User: The target is the bacterial enzyme 2-amino-4-hydroxy-6-hydroxymethyldihydropteridine pyrophosphokinase: MPSFPTPTDPKARFVSTSSTSNTHHTSENAILIAFGANLPTDQYGAPAQTLKAALEHLAKDGDVLVDCVSSFYETAPVPVSDQPWYVNGVARLSTDLSAHDLLSRLHDVESEFGRVRRERNAARVIDLDLVAYGRELIAEDGGIQVPHPRMAERAFVLLPLRDVAPGWVHPVLNRSVEDLISDLPSDQQIRQQADR

The starting binder is an antibody Fv: VH: EVQLVESGGGLVQPGGSLRLSCAASGFTFSSYDMHWVRQAPGKGLEWVSAITGTGKFTYYADSVKGRFTISRDNSKNTLYLQMNSLRAEDTAVYYCARGQITGFSPWGGFDVWGQGTLVTVSS VL: DIQMTQSPSSLSASVGDRVTITCQASQDIRYFVNWYQQKPGKAPKLLIYDADDLETGVPSRFSGSGSGTDFTFTISSLQPEDIATYYCQQGDYLPLTFGQGTKVEIK

The predicted pose of the binder on its target:
Amino acid sequence: MPSFPTPTDPKARFVSTSSTSNTHHTSENAILIAFGANLPTDQYGAPAQTLKAALEHLAKDGDVLVDCVSSFYETAPVPVSDQPWYVNGVARLSTDLSAHDLLSRLHDVESEFGRVRRERNAARVIDLDLVAYGRELIAEDGGIQVPHPRMAERAFVLLPLRDVAPGWVHPVLNRSVEDLISDLPSDQQIRQQADR
Amino acid sequence: EVQLVESGGGLVQPGGSLRLSCAASGFTFSSYDMHWVRQAPGKGLEWVSAITGTGKFTYYADSVKGRFTISRDNSKNTLYLQMNSLRAEDTAVYYCARGQITGFSPWGGFDVWGQGTLVTVSS
Amino acid sequence: DIQMTQSPSSLSASVGDRVTITCQASQDIRYFVNWYQQKPGKAPKLLIYDADDLETGVPSRFSGSGSGTDFTFTISSLQPEDIATYYCQQGDYLPLTFGQGTKVEIK
């Protein structure tokens, strides 16, 4: 099983953005994606293994590097249901892809993994979303939204985000990740997965 | 048991203002993104505005940007829409709607709707 | 804005008929399409979310399918209480947008 770098062993990379500035690796300039799954697949097994396979697939062409991956977290469905808990995490990336091209790549990976789902009402195989792209603010009609419109409200994003970018500050709210965590609603049940 | 109840609609002249309220019950209000969706008489549905669960982010359709303000008071389980500089084309039934929470879906479907409140803008 | 184009704009069918409504998005929205039923004088009601998931309490004669840009909503056996206008809506990107609606009537 290939291993990903952990938050305690970050790797630096300079990343150019469409904003015409070179982006240095810092928590403030992080490129962050969120990932989730809640059902096993025949091909990859448990949700955590499916997510690891998806991250390997994302990085396979060398134009996206996975710098570190958070711990995996288990989160309860909201509203409460009989659906299995989700397995969630965040990865910090290095890439010269624009935010638009990166999001398109994430959707391509989702689509490839989702094509194995044929059952009605089956839970999604994987979800991948762009959470932040450095300090870029993008809000396009019918298009990309960066930072992700819901991230500041979700434990399943914020807790793993802290693992990979503890110094991250929301570029609109100007709030630290710790401040955003302290504001979370109490009914977002989340726990760190025991198997690292 | 989950309910949304709108109020505050009525007749108003062009250029006027009106504030709609939506009282929520039967669920943890602060966990859900909330929306306003309107329907002009005999027409289809048009999304108007959204606000995140804690109220930190708001979003608007271009047709209402700068004139409408969405807000919420989570201690009162109430969603609001302040409508200023009203125009005849704002005439519609206004629904408040709850957005589903599903995985990483950017915006869920609207799984709970109020009954609607009519806003009529005419001279 | 992502345009959602429904077909047909209206239809008449007999009780027991299979009814199919299509919805085309102007760009790829993955599977984030939702379908609503609106009866005269009432608020819309969510029937299908995320292309093919049935909302709780909705009869199994309603179904959805599709991904990308092309989506289909089906009533397998039309019932008198299904007289309504049906809307698709994309939930992937802001602004959220609805199809123009399909009015379903009984012959």
């Amino acid at each position: 099983m290939p291993s990903f770098p952990t938050p305690t062993d970050p790797k630096a990379r300079f990343v150019s953005t469409s904003s015409t500035s070179n982006t240095h690796h810092t928590s403030e300039n992080a490129i962050l994606i969120a990932f989730g799954a809640n059902l096993p697949t025949d091909q990859y097994g448990a949700p955590a293994q499916t997510l690891k396979a998806a991250l390997e697939h994302l990085a396979k062409d060398g134009d996206v590097l996975v710098d570190c991956v958070s711990s995996f977290y288990e989160t309860a469905p909201v509203p409460v249901s009989d659906q299995p808990w989700y397995v969630n995490g965040v990865a910090r990336l290095s890439t010269d892809l624009s935010a638009h091209d990166l999001l398109s790549r994430l959707h391509d990976v989702e689509s490839e993994f989702g094509r194995v789902r044929r059952e009605r009402n089956a839970a999604r195989v994987i979800d991948l979303d762009l959470v932040a792209y450095g300090r870029e603010l993008i809000a396009e009609d019918g298009g990309i939204q960066v930072p992700h419109p819901r991230m500041a409200e979700r434990a399943f994003v914020l807790l793993p985000l802290r693992d990979v970018a503890p110094g991250w500050v929301h570029p609109v709210l100007n709030r630290s990740v710790e401040d955003l965590i302290s504001d979370l609603p109490s009914d977002q049940q989340i726990r760190q997965q025991a198997d690292r | 048991e989950v309910q949304l109840v709108e109020s505050g609609g009525g007749l108003v002249q062009p250029g006027g203002s009106l504030r709609l309220s939506c009282a929520a019950s039967g669920f943890t209000f602060s966990s859900y993104d909330m929306h306003w969706v309107r329907q002009a008489p005999g027409k289809g549905l048009e999304w108007v505005s959204a606000i995140t669960g804690t109220g930190k982010f708001t979003y608007y359709a271009d047709s209402v940007k700068g004139r409408f303000t969405i807000s919420r008071d989570n201690s009162k389980n109430t969603l609001y829409l302040q409508m200023n500089s009203l125009r005849a084309e704002d005439t519609a039934v206004y629904y408040c709607a709850r957005g589903q929470i599903t995985g990483f879906s950017p915006w869920g479907g609207f799984d709970v709707w109020g009954q609607g409140t009519l806003v009529t803008v005419s001279s | 804005d992502i345009q959602m184009t429904q077909s047909p704009s209206s239809l008449s069918a007999s009780v027991g008929d299979r009814v199919t409504i299509t919805c085309q998005a102007s760009q790829d929205i993955r599977y984030f399409v939702n379908w609503y039923q609106q009866k005269p004088g009432k608020a819309p009601k969510l029937l299908i979310y995320d292309a093919d998931d049935l909302e709780t309490g909705v009869p199994s004669r309603f179904s959805g399918s599709g991904s990308g840009t092309d989506f289909t909503f089906t009533i397998s056996s039309l019932q008198p209480e299904d007289i309504a206008t049906y809307y698709c809506q994309q939930g992937d990107y802001l602004p959220l947008t609805f199809g123009q609606g399909t009015k379903v009537e009984i012959k």

Where do they meet?

Model: Heavy F104 sits against target strand residues A34, F35, G36, N88 and D127, and helix residue F156. Nearby heavy loops meet the target's P149–R154 loop, while the light chain reaches target H107, R124 and D141–G143. Numbering is sequential along each chain.

The structures are modeled, so every effect on binding is a prediction, not a measurement. Each trial is compared with the template, the best design so far.

User: What does heavy T102Q + light R30S do?

Model: It is predicted to bind much more weakly, with no reliable placement on the target. Heavy T102 has no consistent contact, but light R30 hydrogen-bonds to target H107 and forms salt bridges with E110 and D129. Serine is too short and uncharged to do the same, a plausible cause, though neither replacement is tested alone.

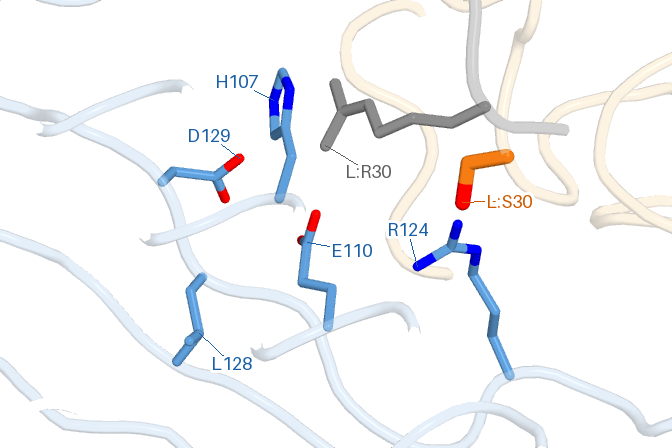
Light R30S near target H107, E110 and D129, with the old side chain gray, the new one orange and target residues blue. Only one of the repeated predictions is pictured each time, with dashes for its possible hydrogen bonds; only those that persist from model to model count as bonds in the text.

User: And light Y93N?

Model: This replacement greatly underperforms in silico, leaving the binding mode uncertain. Light Y93 lies against target G142 and G143. Glycines expose the backbone to a flat ring, and the small, polar asparagine probably cannot cover that surface.

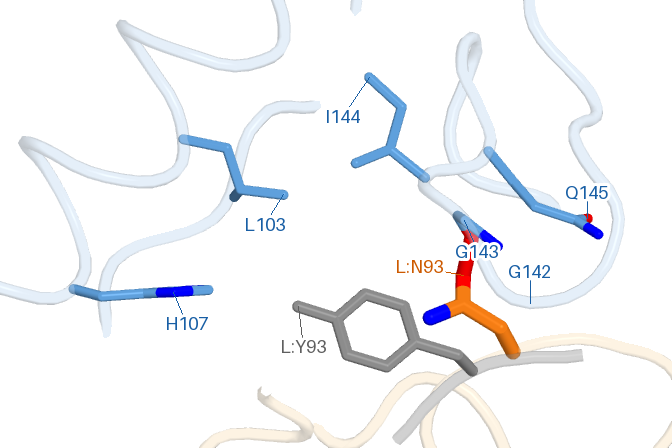
Light Y93N beside target G142 and G143.

User: What about light Y31L + light Y93T?

Model: Predicted binding is far weaker, and no dependable complex emerges. Light Y31 rests against target R124 and hydrogen-bonds to it and D127, bonds a leucine side chain cannot make. Threonine also removes the ring over the target glycines, so either loss could matter.

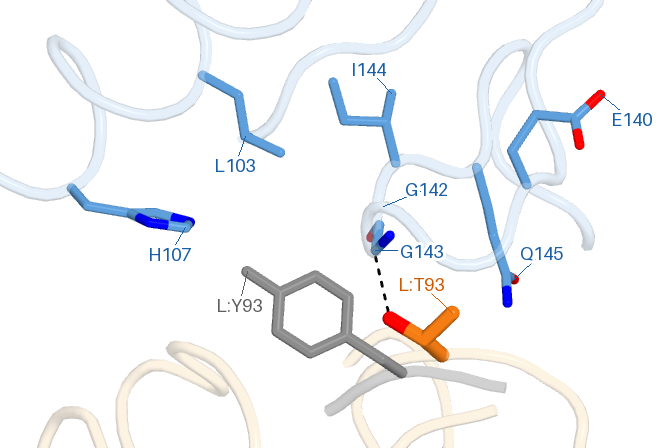
Light Y93T with target G142, G143 and I144.

User: How does heavy S105G + light Y93E fare?

Model: It underperforms badly in silico, again without a trustworthy pose. Heavy S105 only grazes target R150, though glycine could loosen the binder's loop. Glutamate replaces the light Y93 ring with a negative charge near target E140 and D141, which seems the likelier problem.

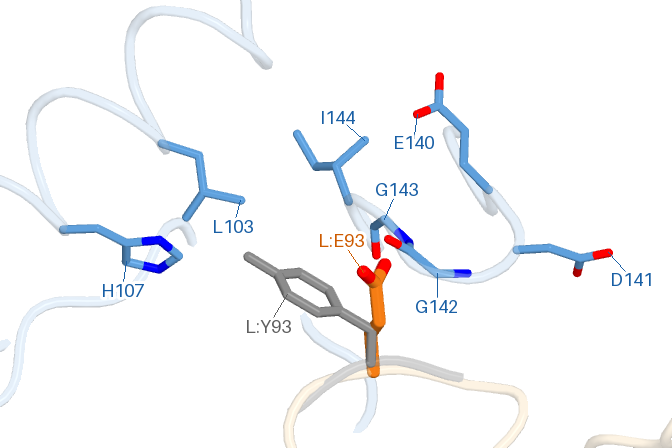
Light Y93E, overlaid on the template's pose, near target E140 through G143.

User: What happens with light P95K?

Model: It is predicted to bind about as tightly as the template, which stays. Lysine keeps proline's contact with target D141 and adds a salt bridge to it. The cost of stripping water from both charges may cancel the gain.

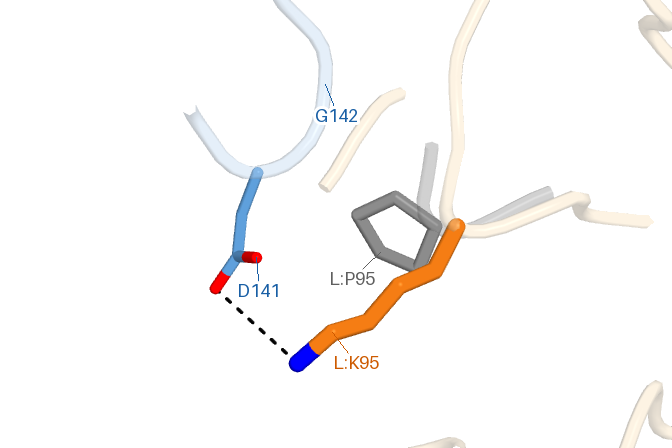
Light P95K beside target D141 and G142.

User: And heavy F104V + light R30S?

Model: The pair is predicted to bind much more weakly and has no well-defined position. Valine likely cannot fill the space heavy F104 occupies between the target's strands and F156. But light R30S again removes the salt bridges to target E110 and D129, so the phenylalanine's share is unknown.

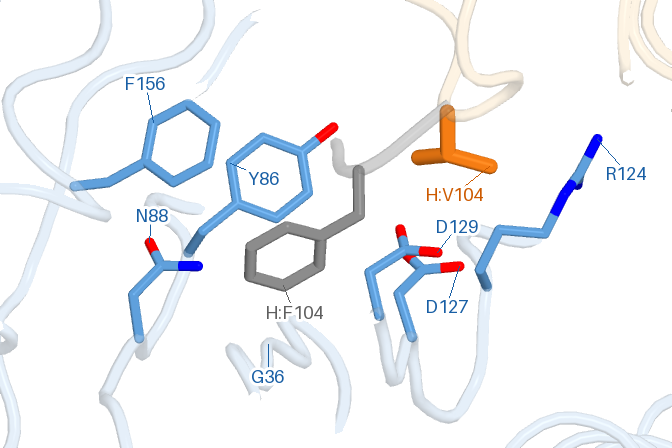
Heavy F104V, overlaid on the template's pose, among target G36, N88, D127 and F156.

User: What does heavy P106H do?

Model: It outperforms the template in silico and takes its place. Both residues hydrogen-bond to target R150 through their backbone. Elsewhere, heavy T28 gains a hydrogen bond to target D187 and heavy Y32 leaves target P79. These contacts do not clearly explain the gain, though removing proline's rigid ring may let the loop settle better.

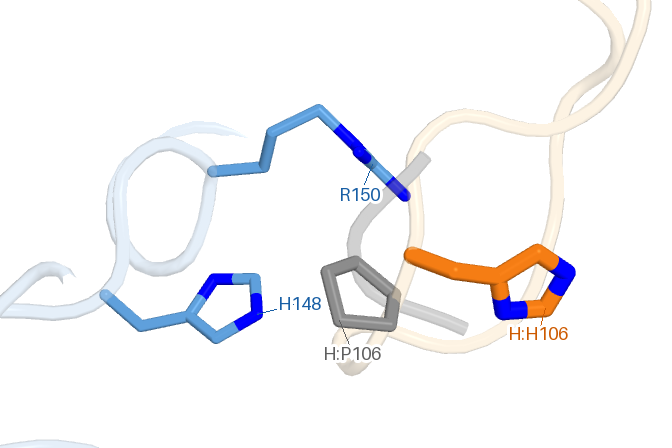
Heavy P106H near target H148 and R150.

User: How about heavy W107V + light Y93L?

Model: Weaker binding is predicted, so the template keeps both aromatics. Heavy W107 touches target P149 and R150, whereas valine reaches only R150, and heavy D33 loses its salt bridge to that arginine. Leucine still covers target G142 and G143, perhaps explaining why a pose survives here but not with the polar replacements of light Y93.

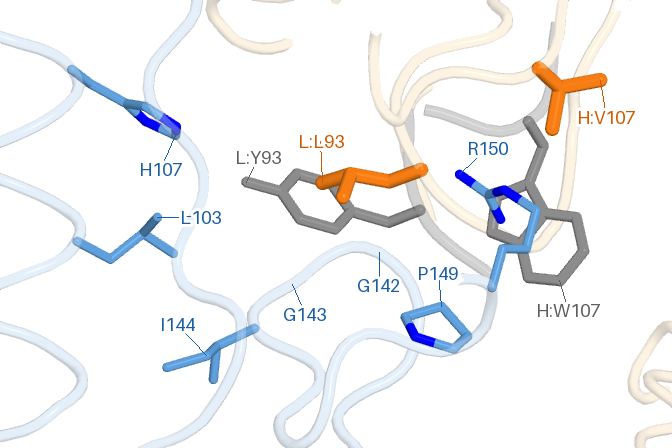
Light Y93L and heavy W107V with target G142, G143, P149 and R150.

User: And heavy F57L + light Y49N?

Model: The variant performs on a par with the template in silico and is not carried forward. Heavy F57 touches target H170, V172 and L173, while leucine keeps only L173. Light position 49 has no lasting contact either way. The ring's extra reach may be dispensable, or offset by heavy Y59's new hydrogen bond to the target P149 backbone.

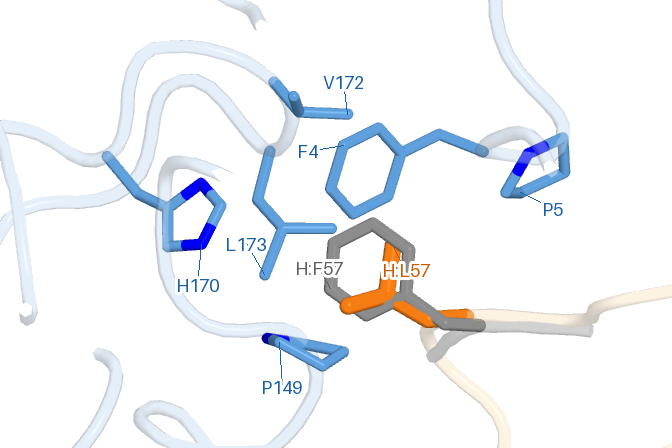
Heavy F57L near target H170, V172 and L173.

User: What comes of light R30H + light D53R?

Model: Together they underperform in silico. Histidine preserves light R30's hydrogen bond to target H107 but loses the salt bridge with E110. At light position 53, a salt bridge with target R124 gives way to two positive charges close together. Both changes plausibly worsen the charge match.

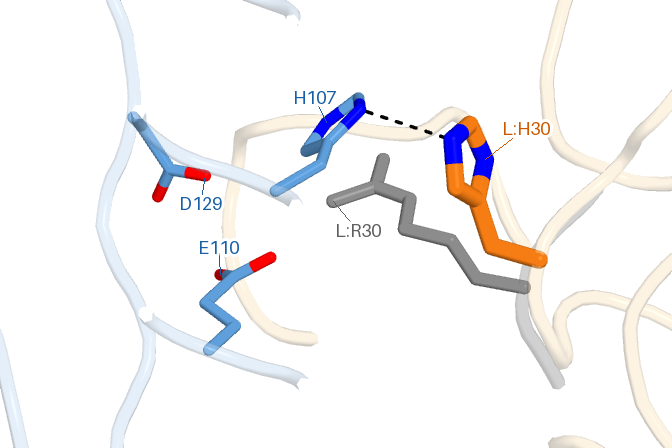
Light R30H with target H107, E110 and D129.

User: What about heavy D33M?

Model: It is predicted to bind far more weakly, and its placement becomes unreliable. In this template, heavy D33 forms salt bridges with target R150 and R154. Neutral methionine presumably leaves those arginines without a countercharge.

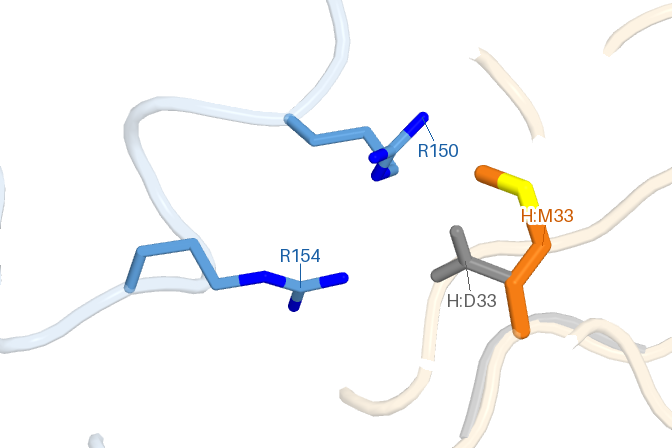
Heavy D33M, overlaid on the template's pose, beside target R150 and R154.

User: And heavy T54I + heavy I101D?

Model: This pair is predicted to bind more tightly and becomes the template. Isoleucine gives up threonine's side-chain hydrogen bond to target E153 but keeps the backbone one and adds nonpolar contact with L184 and P185. The backbones of heavy G55 and K56 now also bond to target E153.

Heavy D101 still touches target V78 and takes over the R154 salt bridge from heavy D33. Both replacements look chemically suitable, and their contributions cannot be separated.

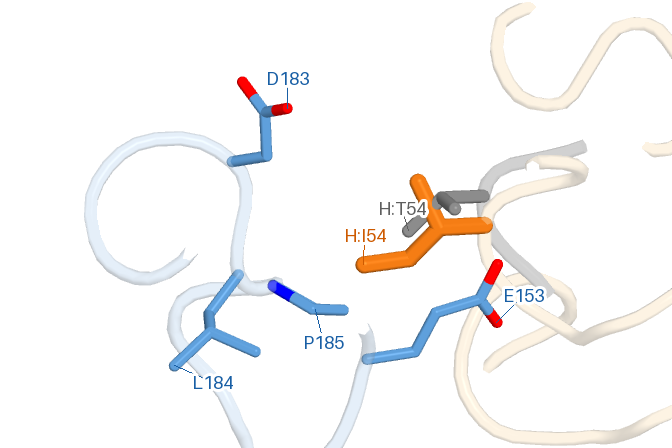
Heavy T54I near target E153, L184 and P185.

User: How does heavy G55K + heavy T102I do?

Model: It underperforms the new template in silico. Lysine adds contacts with target A152, L173 and L180, but brings its charge near R175, and heavy K56 loses its hold on target E153 and L173. Isoleucine drops the hydrogen bond heavy T102 now makes to target R150 and only brushes V78 and P79. Repulsion and lost bonds may outweigh the added surface.

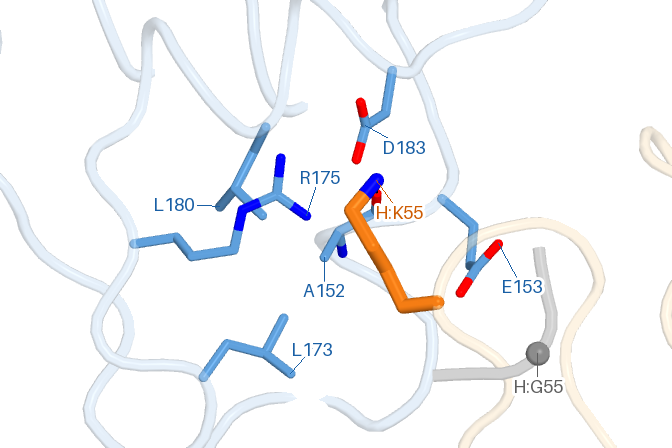
Heavy G55K among target A152, E153, L173 and R175, with the earlier binder overlaid on the new pose.

User: What about heavy H106G + light D53N?

Model: Tighter binding is predicted, and both replacements enter the template. Glycine keeps the backbone hydrogen bond to target R150, suggesting that this position needs no side chain. Asparagine gives up aspartate's salt bridges, now with target R115 and R117, but still touches N121 and bonds to the A122 backbone. Heavy T102 trades its bond to target R150 for a backbone bond to R124, so the benefit may involve a wider rearrangement.

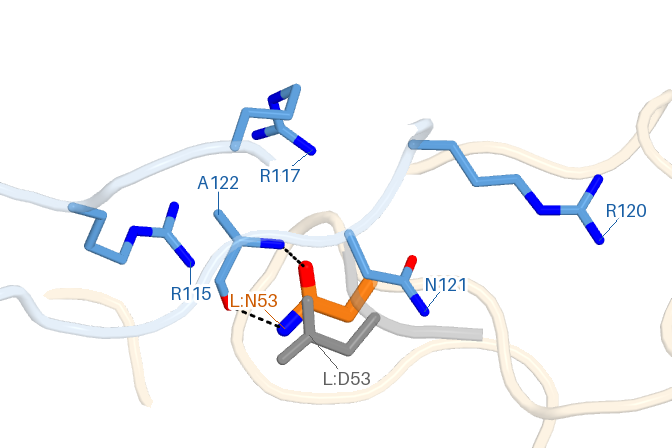
Light D53N near target R115, R117, N121 and A122.

User: And light N53D on its own?

Model: The reversal is predicted to bind more weakly, so asparagine stays. Aspartate keeps the target N121 and A122 contacts and regains a salt bridge with R115. However, heavy D101 loses its bridge to target R154, and heavy T102 and F104 lose backbone bonds to target R124 and D127. The neutral amide appears to suit the overall fit better. This isolates a benefit for light N53, but leaves that of heavy G106 unsettled.

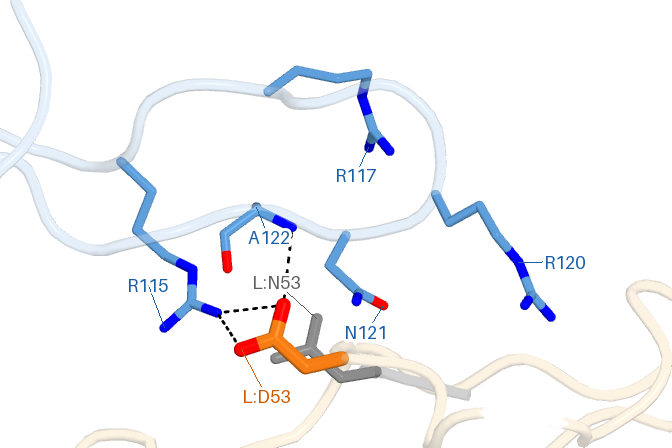
Light N53D with target R115, N121 and A122.

User: What does light N53F + light P95F do?

Model: It falls far behind, underperforming the template heavily in silico. At light position 53, phenylalanine touches target A122 and A123 but loses the N121 contact and the hydrogen bond to the A122 backbone. Light F95 meets target D141 as proline does. The lost bond is a candidate cause, although either bulky ring could disturb the fit.

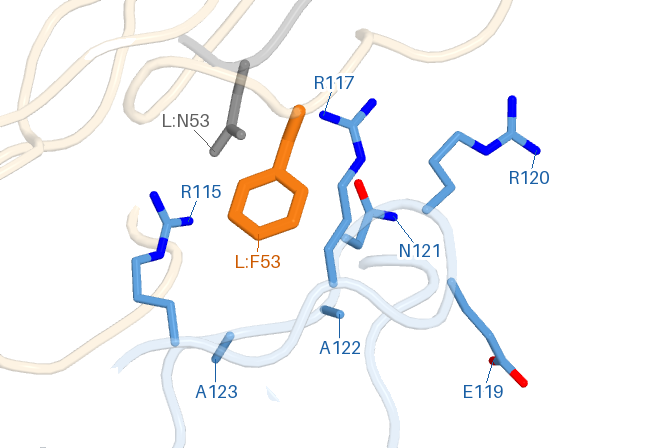
Light N53F near target N121, A122 and A123.

User: Which design comes out best overall?

Model: The one carrying heavy T54I + heavy I101D + heavy P106G + light D53N, which is predicted to bind much more tightly than the start, with a confidently modeled interface: VH: EVQLVESGGGLVQPGGSLRLSCAASGFTFSSYDMHWVRQAPGKGLEWVSAITGIGKFTYYADSVKGRFTISRDNSKNTLYLQMNSLRAEDTAVYYCARGQDTGFSGWGGFDVWGQGTLVTVSS VL: DIQMTQSPSSLSASVGDRVTITCQASQDIRYFVNWYQQKPGKAPKLLIYDADNLETGVPSRFSGSGSGTDFTFTISSLQPEDIATYYCQQGDYLPLTFGQGTKVEIK

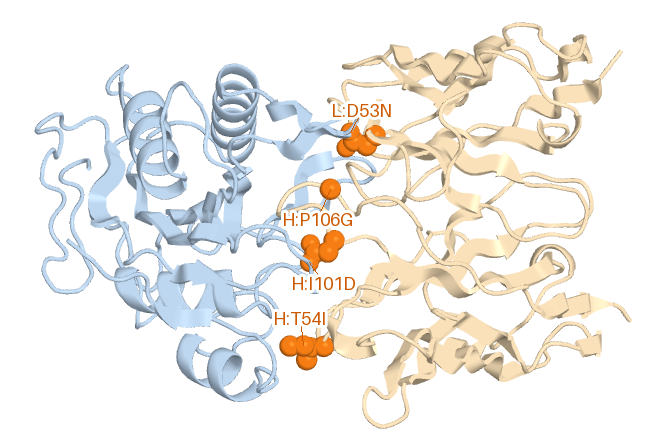
The whole final complex, with the target pale blue, the binder pale orange and side chains that differ from the start as orange spheres.

User: So what does this target want from a binder?

Model: The predictions favor large side chains at heavy F104, against target A34, F35, M151 and F156, at heavy W107, over target P149 and R150, and at light Y31, against target R124, though each is only replaced alongside another change. The evidence is more direct for light Y93 covering target G142 and G143. Heavy I54 fits against target P185, while the backbone of its loop bonds to target E153.

They favor charge in specific places: light R30 by target E110, and an acid by target R154. Heavy D33 supplies that acid initially and heavy D101 does in the final design, where D33's importance is untested. Light position 53 does best with a neutral hydrogen-bonding side chain, and heavy position 106 works through its backbone, with glycine sufficient.

The predictions argue against polar replacements of light Y93, shrinking the large contact residues, and adding positive charge near target R124 or R175. An extra salt bridge is not enough by itself: the one to target D141 brings no predicted gain, and the one from light position 53 accompanies a loss.